Picture a phenylalanine halfway along a helix, its ring turned outward, with another phenylalanine from a neighboring strand close by. That greasy patch is the landmark of today's site. It belongs to methylated-DNA--protein-cysteine methyltransferase, the repair protein that strips alkyl groups from damaged guanine in DNA.

The target chain, which may be one domain of the protein, reads: MIGRTTVYYTTFMSPLCGITLVGNKAGLIHLHLQTGEGKKEFSIAGHWVRDDKFFIEAASQINDFCAGSRTFFKLKLNPQGTEFQKRVWEALRTIPYGETRSYKQVAEKIGNKNAGRAVGMANSKNPIPLIIPCHRVVGANGALTGFAHGLTIKQKLIELERGVMAAE

The 86-residue minibinder we started from reads: MLSEEEKKLIEEVKEFVKSKGLKVSIIVGGFLNQNLIFVKISKMDKELAKELEKFVKERGFKIKWGDIPMKEGKPPNIVEIRKIKQ

This is the structural model for those sequences.
């Protein structure tokens, strides 16, 4: 295999929760939200190399976003997945800050109005939440269902983007 | 770890915002041995933004605005405060 690339990681505390970033020179591979909720488990692989400086720009943008002072990201992404998953994730990136879409609307966007369930599965497998905005996809009536990262963080993200100040 | 200067600024900003009859939350993130201090205010307008900017500047800090544009003439209600470097 030519081009074996060192995989870097960092861990930091954002305004919303702890974050672990994983990436290489081709871009971010994974963003883990350390919420203690949801169905996703995460562990740092033994061959990953901690390198905080590699992630200066990413951490800056993520901190700004989590605080509510940034609305879009300018970062290279390198998510691994099937061609269908990547098509879904790219469609998610077109959902404007502060807006939501249904699974059906995303399926229509990718040219297959009947793929709502498959879109939901691809959405739940999103390796880079926040930046690929899976939290902006909701049920047909706005219901917060089927979110793998936990419903609490999904609700907080939607409220953050809509400018609602969290109650003390 | 917040410095004593940062802790003092945070308390003064909180009192300033509360004196205007508004709610304030302080959010602290971190990366690479630096504190990131964000101030969330229940309502922001141009007058308050100018007052806050002057308030923190008199104390050796500045406002760093994010990428959120003004909507209907109102600046964002969340800002970062940074220490002014020499």
């Amino acid at each position: 295999m030519i081009g074996r690339t060192t995989v870097y990681y960092t861990t930091f505390m954002s305004p919303l929760c702890g974050i672990t970033l994983v990436g290489n020179k081709a871009g971010l591979i994974h963003l883990h939200l350390q919420t203690g909720e949801g169905k996703k488990e995460f562990s740092i692989a033994g061959h990953w190399v901690r390198d905080d400086k590699f992630f200066i720009e990413a951490a800056s943008q993520i901190n700004d976003f989590c605080a509510g002072s940034r609305t879009f990201f300018k970062l290279k992404l390198n998510p691994q997945g099937t061609e269908f998953q990547k098509r879904v994730w790219e469609a998610l990136r077109t959902i404007p800050y502060g807006e939501t879409r249904s699974y059906k609307q995303v399926a229509e966007k990718i040219g297959n109005k009947n793929a709502g369930r498959a879109v939901g599965m691809a959405n739940s497998k999103n390796p880079i939440p926040l930046i690929i905005p899976c939290h902006r996809v909701v049920g047909a009536n706005g219901a917060l269902t089927g979110f793998a990262h936990g419903l609490t963080i999904k609700q907080k993200l939607i409220e953050l983007e809509r400018g609602v100040m969290a109650a003390e | 770890m917040l410095s004593e200067e940062e802790k003092k600024l945070i308390e003064e900003v909180k009192e300033f915002v509360k004196s205007k009859g508004l709610k304030v939350s302080i959010i602290v993130g971190g990366f690479l041995n630096q504190n990131l201090i964000f101030v969330k205010i229940s309502k922001m307008d141009k007058e308050l933004a100018k007052e806050l900017e002057k308030f923190v500047k008199e104390r050796g800090f500045k406002i760093k605005w994010g990428d959120i544009p003004m909507k209907e003439g109102k600046p964002p209600n969340i800002v970062e405060i940074r220490k002014i470097k020499q």

The landmark is target F55, and its strand neighbor is F12. I56 and A59 extend the patch, with D52 at its rim. Further along the helix the surface turns polar at N63 and D64, then narrows at A67. Past the helix comes a loop, G68 through F72, with a positive charge at R70.

The starting binder laid F31 over the greasy patch, with L32 beside it against D52, K53 and I56. F38 and I78 covered the region around A67, and I27 leaned on P15. A binder loop carrying D67 and I68 met the target's own loop. One awkward spot was binder E80, an acid close to the target's acidic D64.

Nobody has made or tested any of these binders; the structures and the effects on binding are all computed. Each candidate was compared with the incumbent, the best design so far, and replaced it only if predicted to bind better.

## Candidate 1: G30→N

We began on the binder's first strand. G30 had no side chain to offer, but its backbone hydrogen-bonded to the backbone of target M13. The substitution added a small polar side chain there.

G30→N in the binder was expected to leave affinity for the target about the same, so the incumbent stayed. N30 kept the backbone bond to M13, and nearby binder I68 picked up a contact with target V164. The likely reason for the tie is that the key bond here belonged to the backbone, which the new side chain left undisturbed.

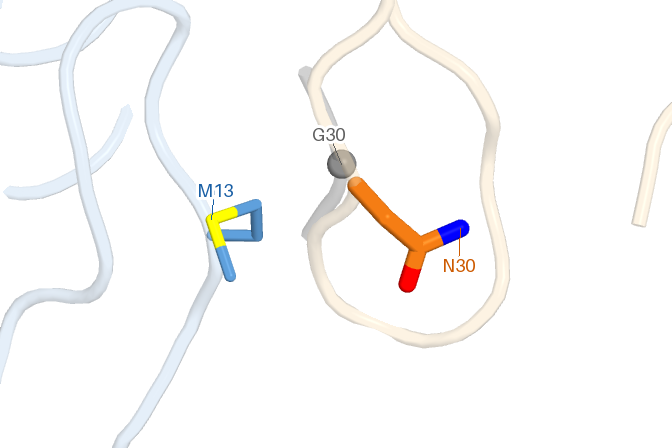
Close-up of G30→N, with the old side chain in gray, the new one in orange and target M13 in blue. Only one of the repeated predictions is pictured each time, with dashes for its possible hydrogen bonds; the text goes by what most predictions agree on, which may be fewer bonds.

## Candidate 2: F38→M

F38 sat on the binder's second strand, its ring against target P15, N63 and A67. Methionine is also greasy, but flexible and without a ring.

Under F38→M, binding to the target was predicted to be worse, and the incumbent stayed. The model no longer settled on a docked arrangement it trusted, so there were no new contacts to read. Perhaps a flexible chain was a poor stand-in for a flat, rigid ring.

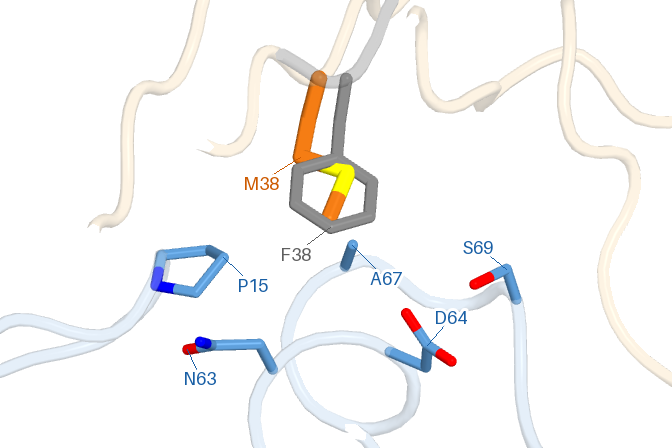
Close-up of F38→M, with target P15, N63, D64, A67 and S69 drawn.

## Candidate 3: K40→P

Two residues along the same strand, K40 had no steady contact with the target. The substitution put a proline in its place.

K40→P was predicted to make binding much weaker, and it was not carried forward. The docked arrangement became unreliable too. Since K40 touched nothing, the harm probably came from within the binder: proline lacks the backbone N–H that strands use for pairing, and it stiffens the chain.

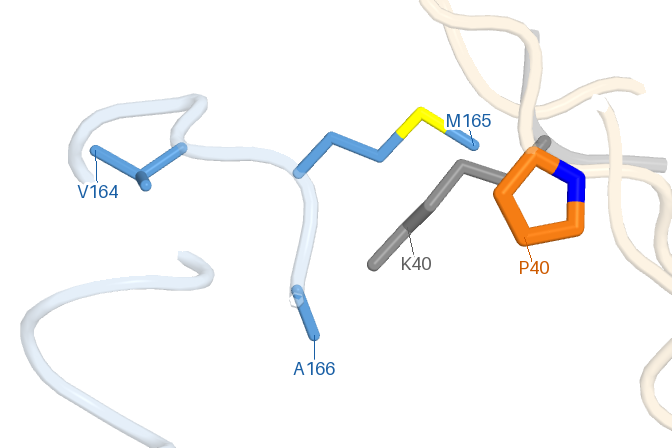
Close-up of K40→P, the variant laid onto the earlier design's pose, with target V164, M165 and A166 drawn.

## Candidate 4: D67→L

Next came the binder loop facing the target's loop. D67 formed a salt bridge with target R70 and lay along its side chain, while its backbone hydrogen-bonded to that of S69. Leucine would keep some bulk but lose the charge.

The D67→L variant was thought to leave this binder about as able to bind the target as before, and the incumbent held. L67 kept the backbone bond to S69 and swapped the arginine for a greasy contact with target F72. Elsewhere, binder I68 reached V164, P69 reached T71 and I78 reached S69. One plausible reading is that the new greasy contacts roughly paid for the lost salt bridge.

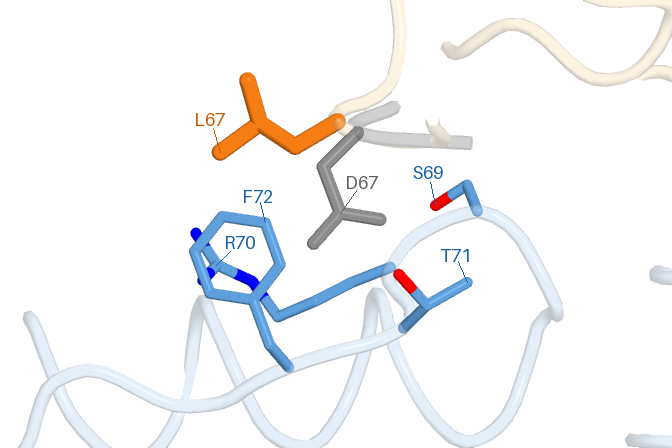
Close-up of D67→L, with target S69, R70, T71 and F72 drawn.

## Candidate 5: G29→A

G29, just before G30 on the first strand, only grazed target M13 and N63. Alanine would add a single methyl group.

G29→A in the binder was expected to leave affinity for the target nearly unchanged, so the incumbent remained. A29 now rested against target S14 and P15, and two other binder residues gained contacts: K71 with E168, and I78 with S69. A methyl group is small, which may be why it fitted without harm, but the extra contacts brought no predicted gain.

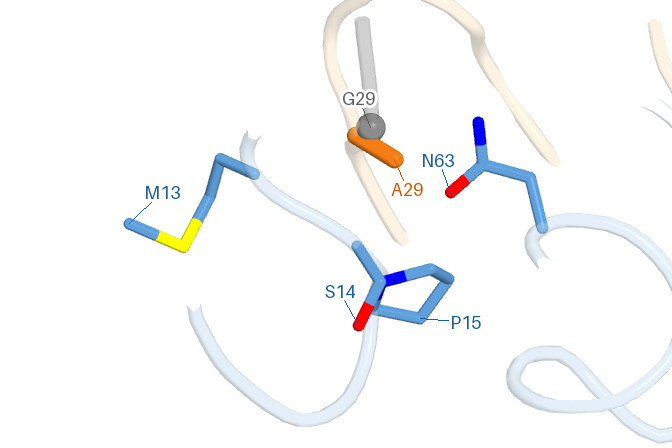
Close-up of G29→A, with target M13, S14, P15 and N63 drawn.

## Candidate 6: F31→R

This one went to the landmark itself. F31 covered target F12, D52, F55, I56 and A59, more of the target than any other binder side chain. The substitution replaced its ring with a long, positively charged chain.

Under F31→R, binding to the target was predicted to be far worse, and the incumbent stayed. No trustworthy docked arrangement survived. The likely cause is a charge placed where the target is mostly greasy; having acidic D52 at the rim was evidently not enough to compensate.

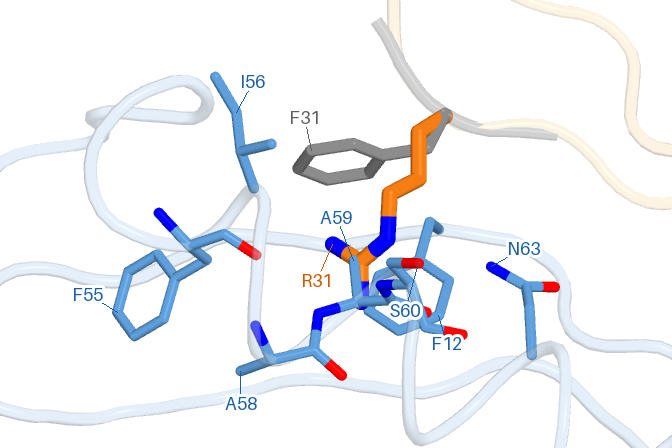
Close-up of F31→R, the variant laid onto the earlier design's pose, with target F12, F55, I56, A58, A59, S60 and N63 drawn.

## Candidate 7: F38→Q

Back to F38, still against target P15, N63 and A67. Glutamine is close to methionine in length, but polar.

F38→Q was predicted to make binding much weaker, so it was dropped. Again the model found no dependable placement. Glutamine had neither the ring nor the greasy character of phenylalanine, and its polar end seemingly won nothing back from N63.

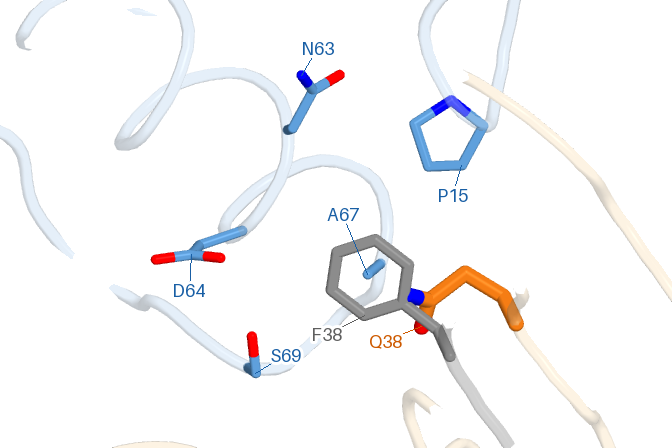
Close-up of F38→Q, with target P15, N63, D64, A67 and S69 drawn.

## Candidate 8: I78→F

I78, on the binder's fourth strand, lay against target A67 and G68, two of the smallest residues in the site. Phenylalanine would stay greasy but take up more room.

The I78→F variant was thought to leave this binder less able to bind the target, and the incumbent stayed. The docked arrangement could not be trusted, so the contacts cannot show what failed. The ring may simply have been too large for the space.

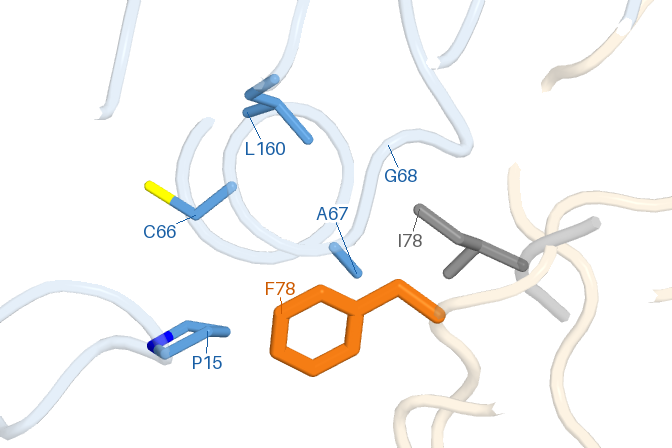
Close-up of I78→F, with target P15, C66, A67, G68 and L160 drawn.

## Candidate 9: I41→V

I41, on the second strand, made no steady contact with the target. Valine is the same kind of side chain, one carbon shorter.

I41→V in the binder was expected to raise affinity for the target, and this candidate became the new incumbent. V41 still touched nothing on the target. Elsewhere, binder I68 gained V164 and I78 gained S69, yet similar gains had accompanied earlier ties. The contacts don't really explain this result; a subtle change in the binder's own packing is possible.

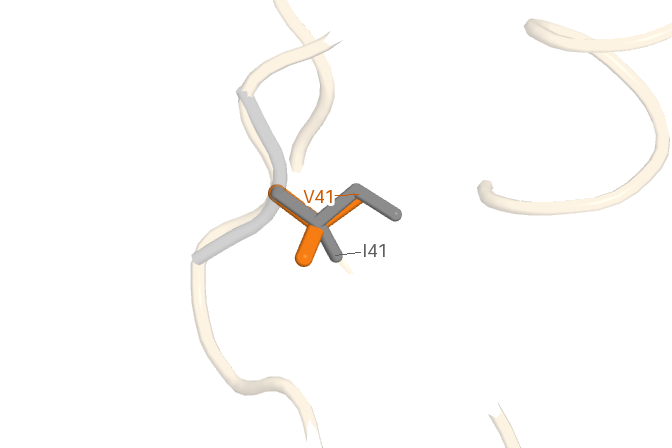
Close-up of I41→V, the old binder laid onto the new pose, with no target residue close enough to be drawn.

## Candidate 10: V28→T

With V41 now in place, we returned to the first strand. V28 only brushed target S14 and P15. Threonine has nearly the same shape, with a hydroxyl in place of one methyl.

Under V28→T, binding to the target was predicted to be worse, and the incumbent held. T28 itself merely grazed M13, but the whole pose shifted. G30 lost its backbone bonds to M13 and N63, and I27 traded A67 for M13, while L32 gained a backbone bond to D52 and a contact with K53. The trigger is uncertain; perhaps a hydroxyl was unwelcome where the binder wanted a greasy group.

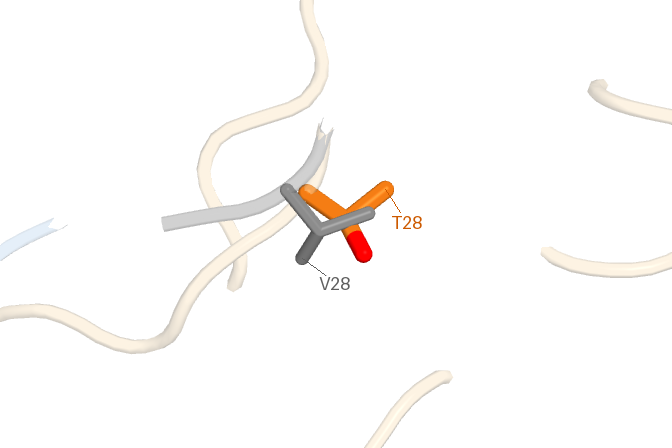
Close-up of V28→T, the old binder laid onto the new pose, with no target residue close enough to be drawn.

## Candidate 11: I78→M

In the incumbent, I78 rested against target A67 and S69. Methionine is greasy too, but longer and more flexible, without isoleucine's branch beside the backbone.

I78→M was predicted to make binding weaker, so the incumbent stayed. M78 kept A67 but lost S69. Binder I27 also let go of A67, and D67 of F72, though F38 gained N63. A floppier chain probably filled this small space less well than compact isoleucine.

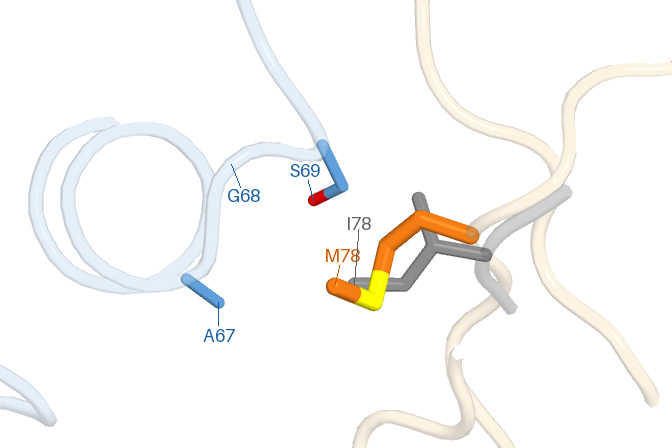
Close-up of I78→M, with target A67, G68 and S69 drawn.

## Candidate 12: I68→E

I68, on the binder loop, lay against target S69, T71 and V164. The substitution exchanged a greasy side chain for a negatively charged one, close to the target's R70.

The I68→E variant was thought to leave this binder better able to bind the target, and it became the incumbent. The E68 side chain hydrogen-bonded to the backbone of T71 and F72 and to T71's own side chain, and it lay against R70, T71 and F72. Neighboring D67 gave up its backbone bond to S69 and its contact with F72. An acid probably suited this polar loop, with its positive charge, better than a greasy group did.

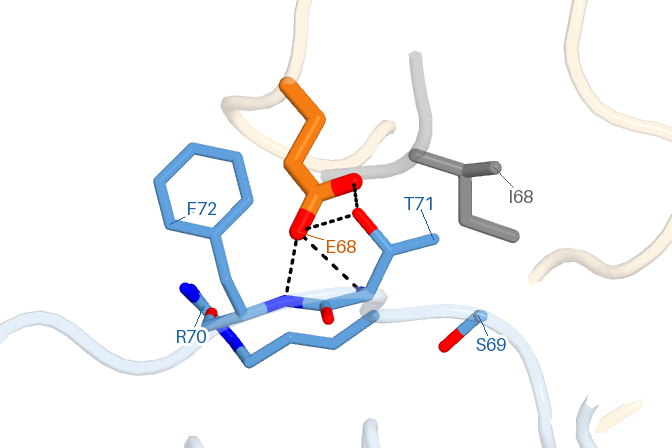
Close-up of I68→E, the old binder laid onto the new pose, with target S69, R70, T71 and F72 drawn.

## Candidate 13: V28→F

V28 came up again, still only grazing target S14 and P15. This time the substitution was a large aromatic ring.

V28→F in the binder was expected to lower affinity for the target greatly, and the incumbent stayed. No dependable docked arrangement remained. V28 had so little contact to lose that the fault may lie in the binder's own packing, where a ring needs far more room than valine.

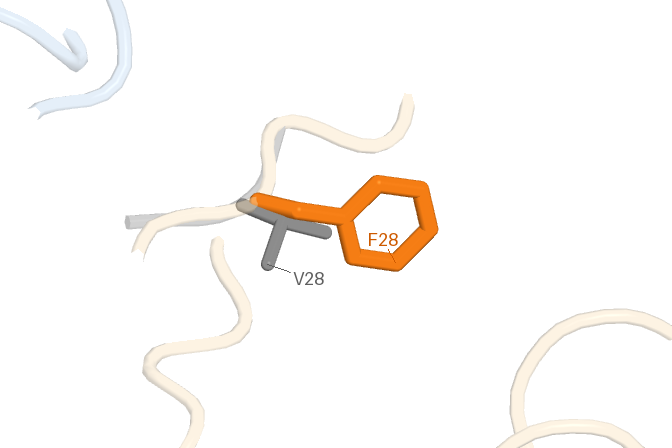
Close-up of V28→F, the variant laid onto the earlier design's pose, with no target residue close enough to be drawn.

## Candidate 14: E68→M

E68 now held its hydrogen bonds to target T71 and F72 and its place beside R70. Methionine is similar in length but carries no charge.

Under E68→M, binding to the target was predicted to be worse, so E68 stayed. M68 touched only S69 and T71, and every hydrogen bond from this side chain was gone, though binder D67 now lay against R70. Losing the charge and those bonds is the likely reason.

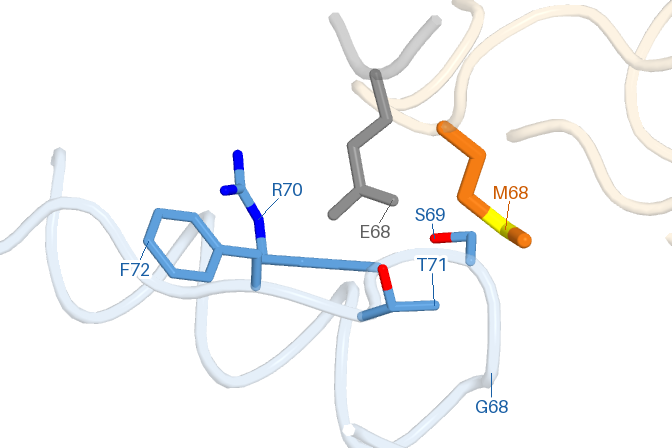
Close-up of E68→M, with target G68, S69, R70, T71 and F72 drawn.

## Candidate 15: G30→F

By now the backbone of G30 bonded to target N63 as well as to M13. Phenylalanine would set a large ring at this spot.

G30→F was predicted to make binding weaker, and the incumbent held. F30 kept the bond to M13 but lost the one to N63. Nearby, binder F31 lost its hold on F55, and F38 swapped D64 for P15. Asparagine had been tolerated here in an earlier background, so sheer bulk is the likelier problem.

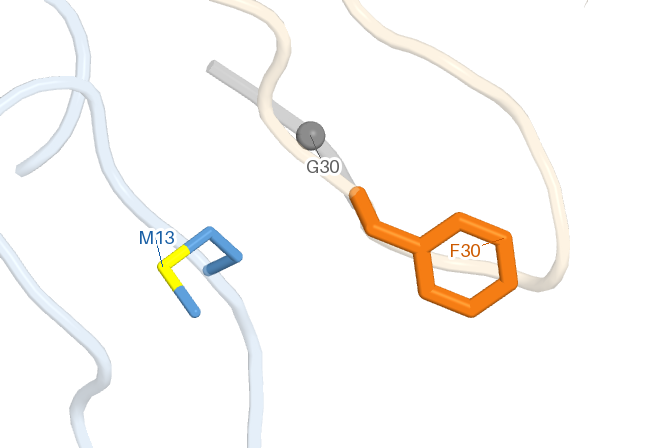
Close-up of G30→F, with target M13 drawn.

## Candidate 16: F38→R

F38 now lay against target N63, D64 and A67. With acidic D64 so near, a positive charge looked like a reasonable guess.

The F38→R variant was thought to leave this binder far less able to bind the target, and it was set aside. The model gave no reliable docked arrangement. The attraction available from D64 apparently did not make up for the lost ring.

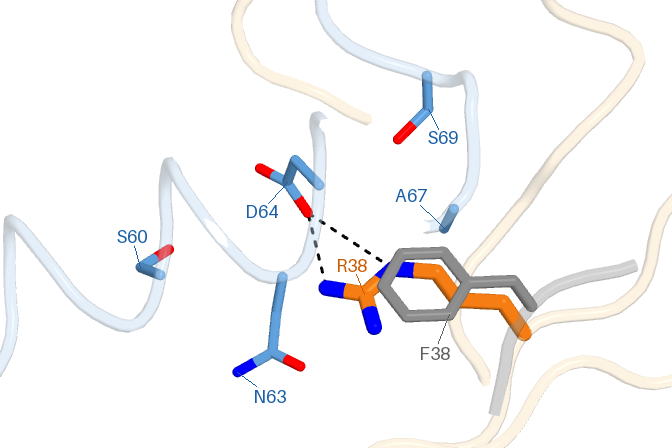
Close-up of F38→R, with target S60, N63, D64, A67 and S69 drawn.

## Candidate 17: F38→Y

The same residue, with the same contacts to target N63, D64 and A67. Tyrosine keeps the ring and adds a hydroxyl.

F38→Y in the binder was expected to raise affinity for the target, and this candidate became the incumbent. Y38 kept all three contacts and hydrogen-bonded to D64, at both its backbone and its side chain. Binder K71 also came to rest against E168. The likely gain was a polar group added without giving up the ring.

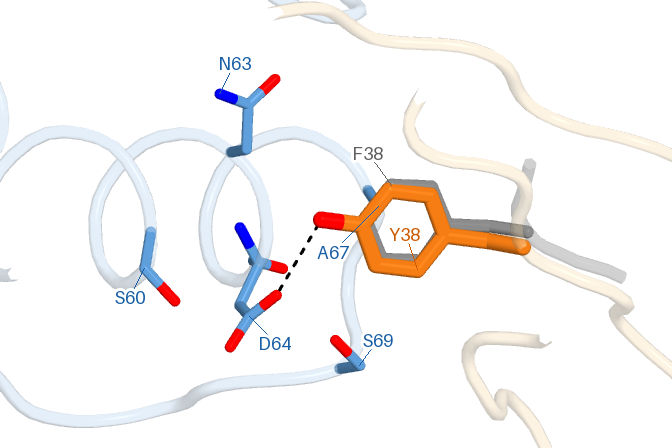
Close-up of F38→Y, with target S60, N63, D64, A67 and S69 drawn.

## Candidate 18: L32→H

Finally, we moved beside the landmark. L32 lay against target D52 and I56. Histidine is more polar, and can carry a positive charge that might have suited D52.

Under L32→H, binding to the target was predicted to be far worse, so L32 stayed. The docked arrangement was lost as well. Giving up a greasy side chain next to I56 probably cost more than any attraction to D52 returned.

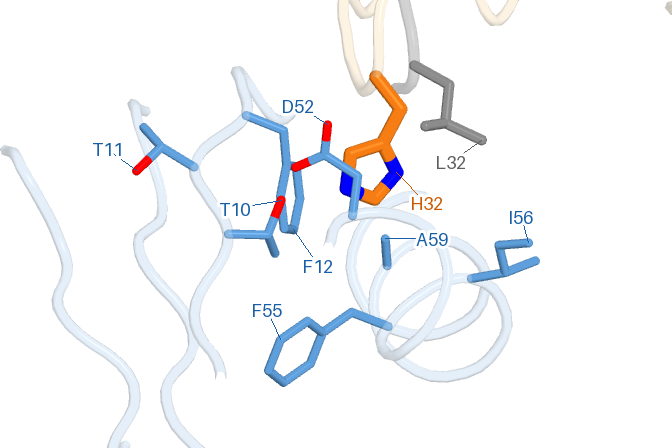
Close-up of L32→H, the variant laid onto the earlier design's pose, with target T10, T11, F12, D52, F55, I56 and A59 drawn.

## Where we ended

The overall best was the incumbent left standing, the starting design with I41→V, I68→E and F38→Y. It was predicted to bind far better than the start.

The final binder reads: MLSEEEKKLIEEVKEFVKSKGLKVSIIVGGFLNQNLIYVKVSKMDKELAKELEKFVKERGFKIKWGDEPMKEGKPPNIVEIRKIKQ

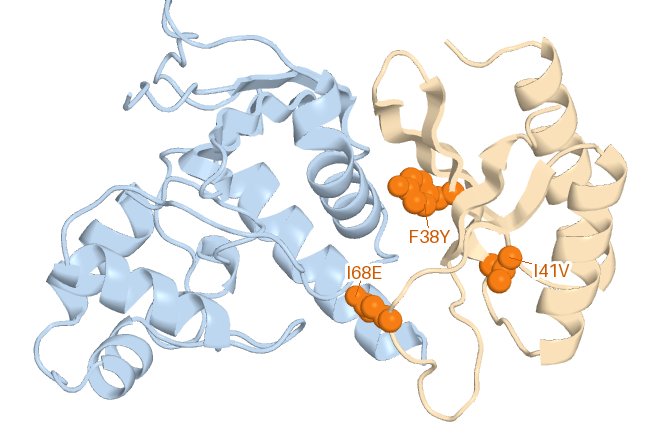
The whole final complex, target in pale blue and binder in pale orange, with the side chains that differ from the start shown as orange spheres.

## What this target wants from a binder

Over the patch around F55, the predictions favor greasy side chains: phenylalanine at 31 and leucine at 32. Arginine at the first and histidine at the second were both predicted to be very costly.

At 38, facing N63, D64 and A67, they favor an aromatic ring, best of all one with a hydroxyl that can reach D64. Methionine, glutamine and arginine all fell short.

At 78, beside A67 and its small neighbors, they favor compact isoleucine over phenylalanine or methionine.

At 68, facing the loop around R70, they favor an acid that can hydrogen-bond; isoleucine and methionine both ranked below glutamate. Next door at 67, aspartate and leucine came out about even in the starting design, and that swap was not retried once E68 was in place.

Along the first strand, keep residue 30 small, since its backbone does the work, and leave valine at 28. Alanine at 29 made little difference. Away from the interface, avoid proline at 40. Valine at 41 is favored, for reasons the contacts don't show.

One question stayed open: binder E80 still sits near the target's D64, like charge facing like, and no candidate tested a change there.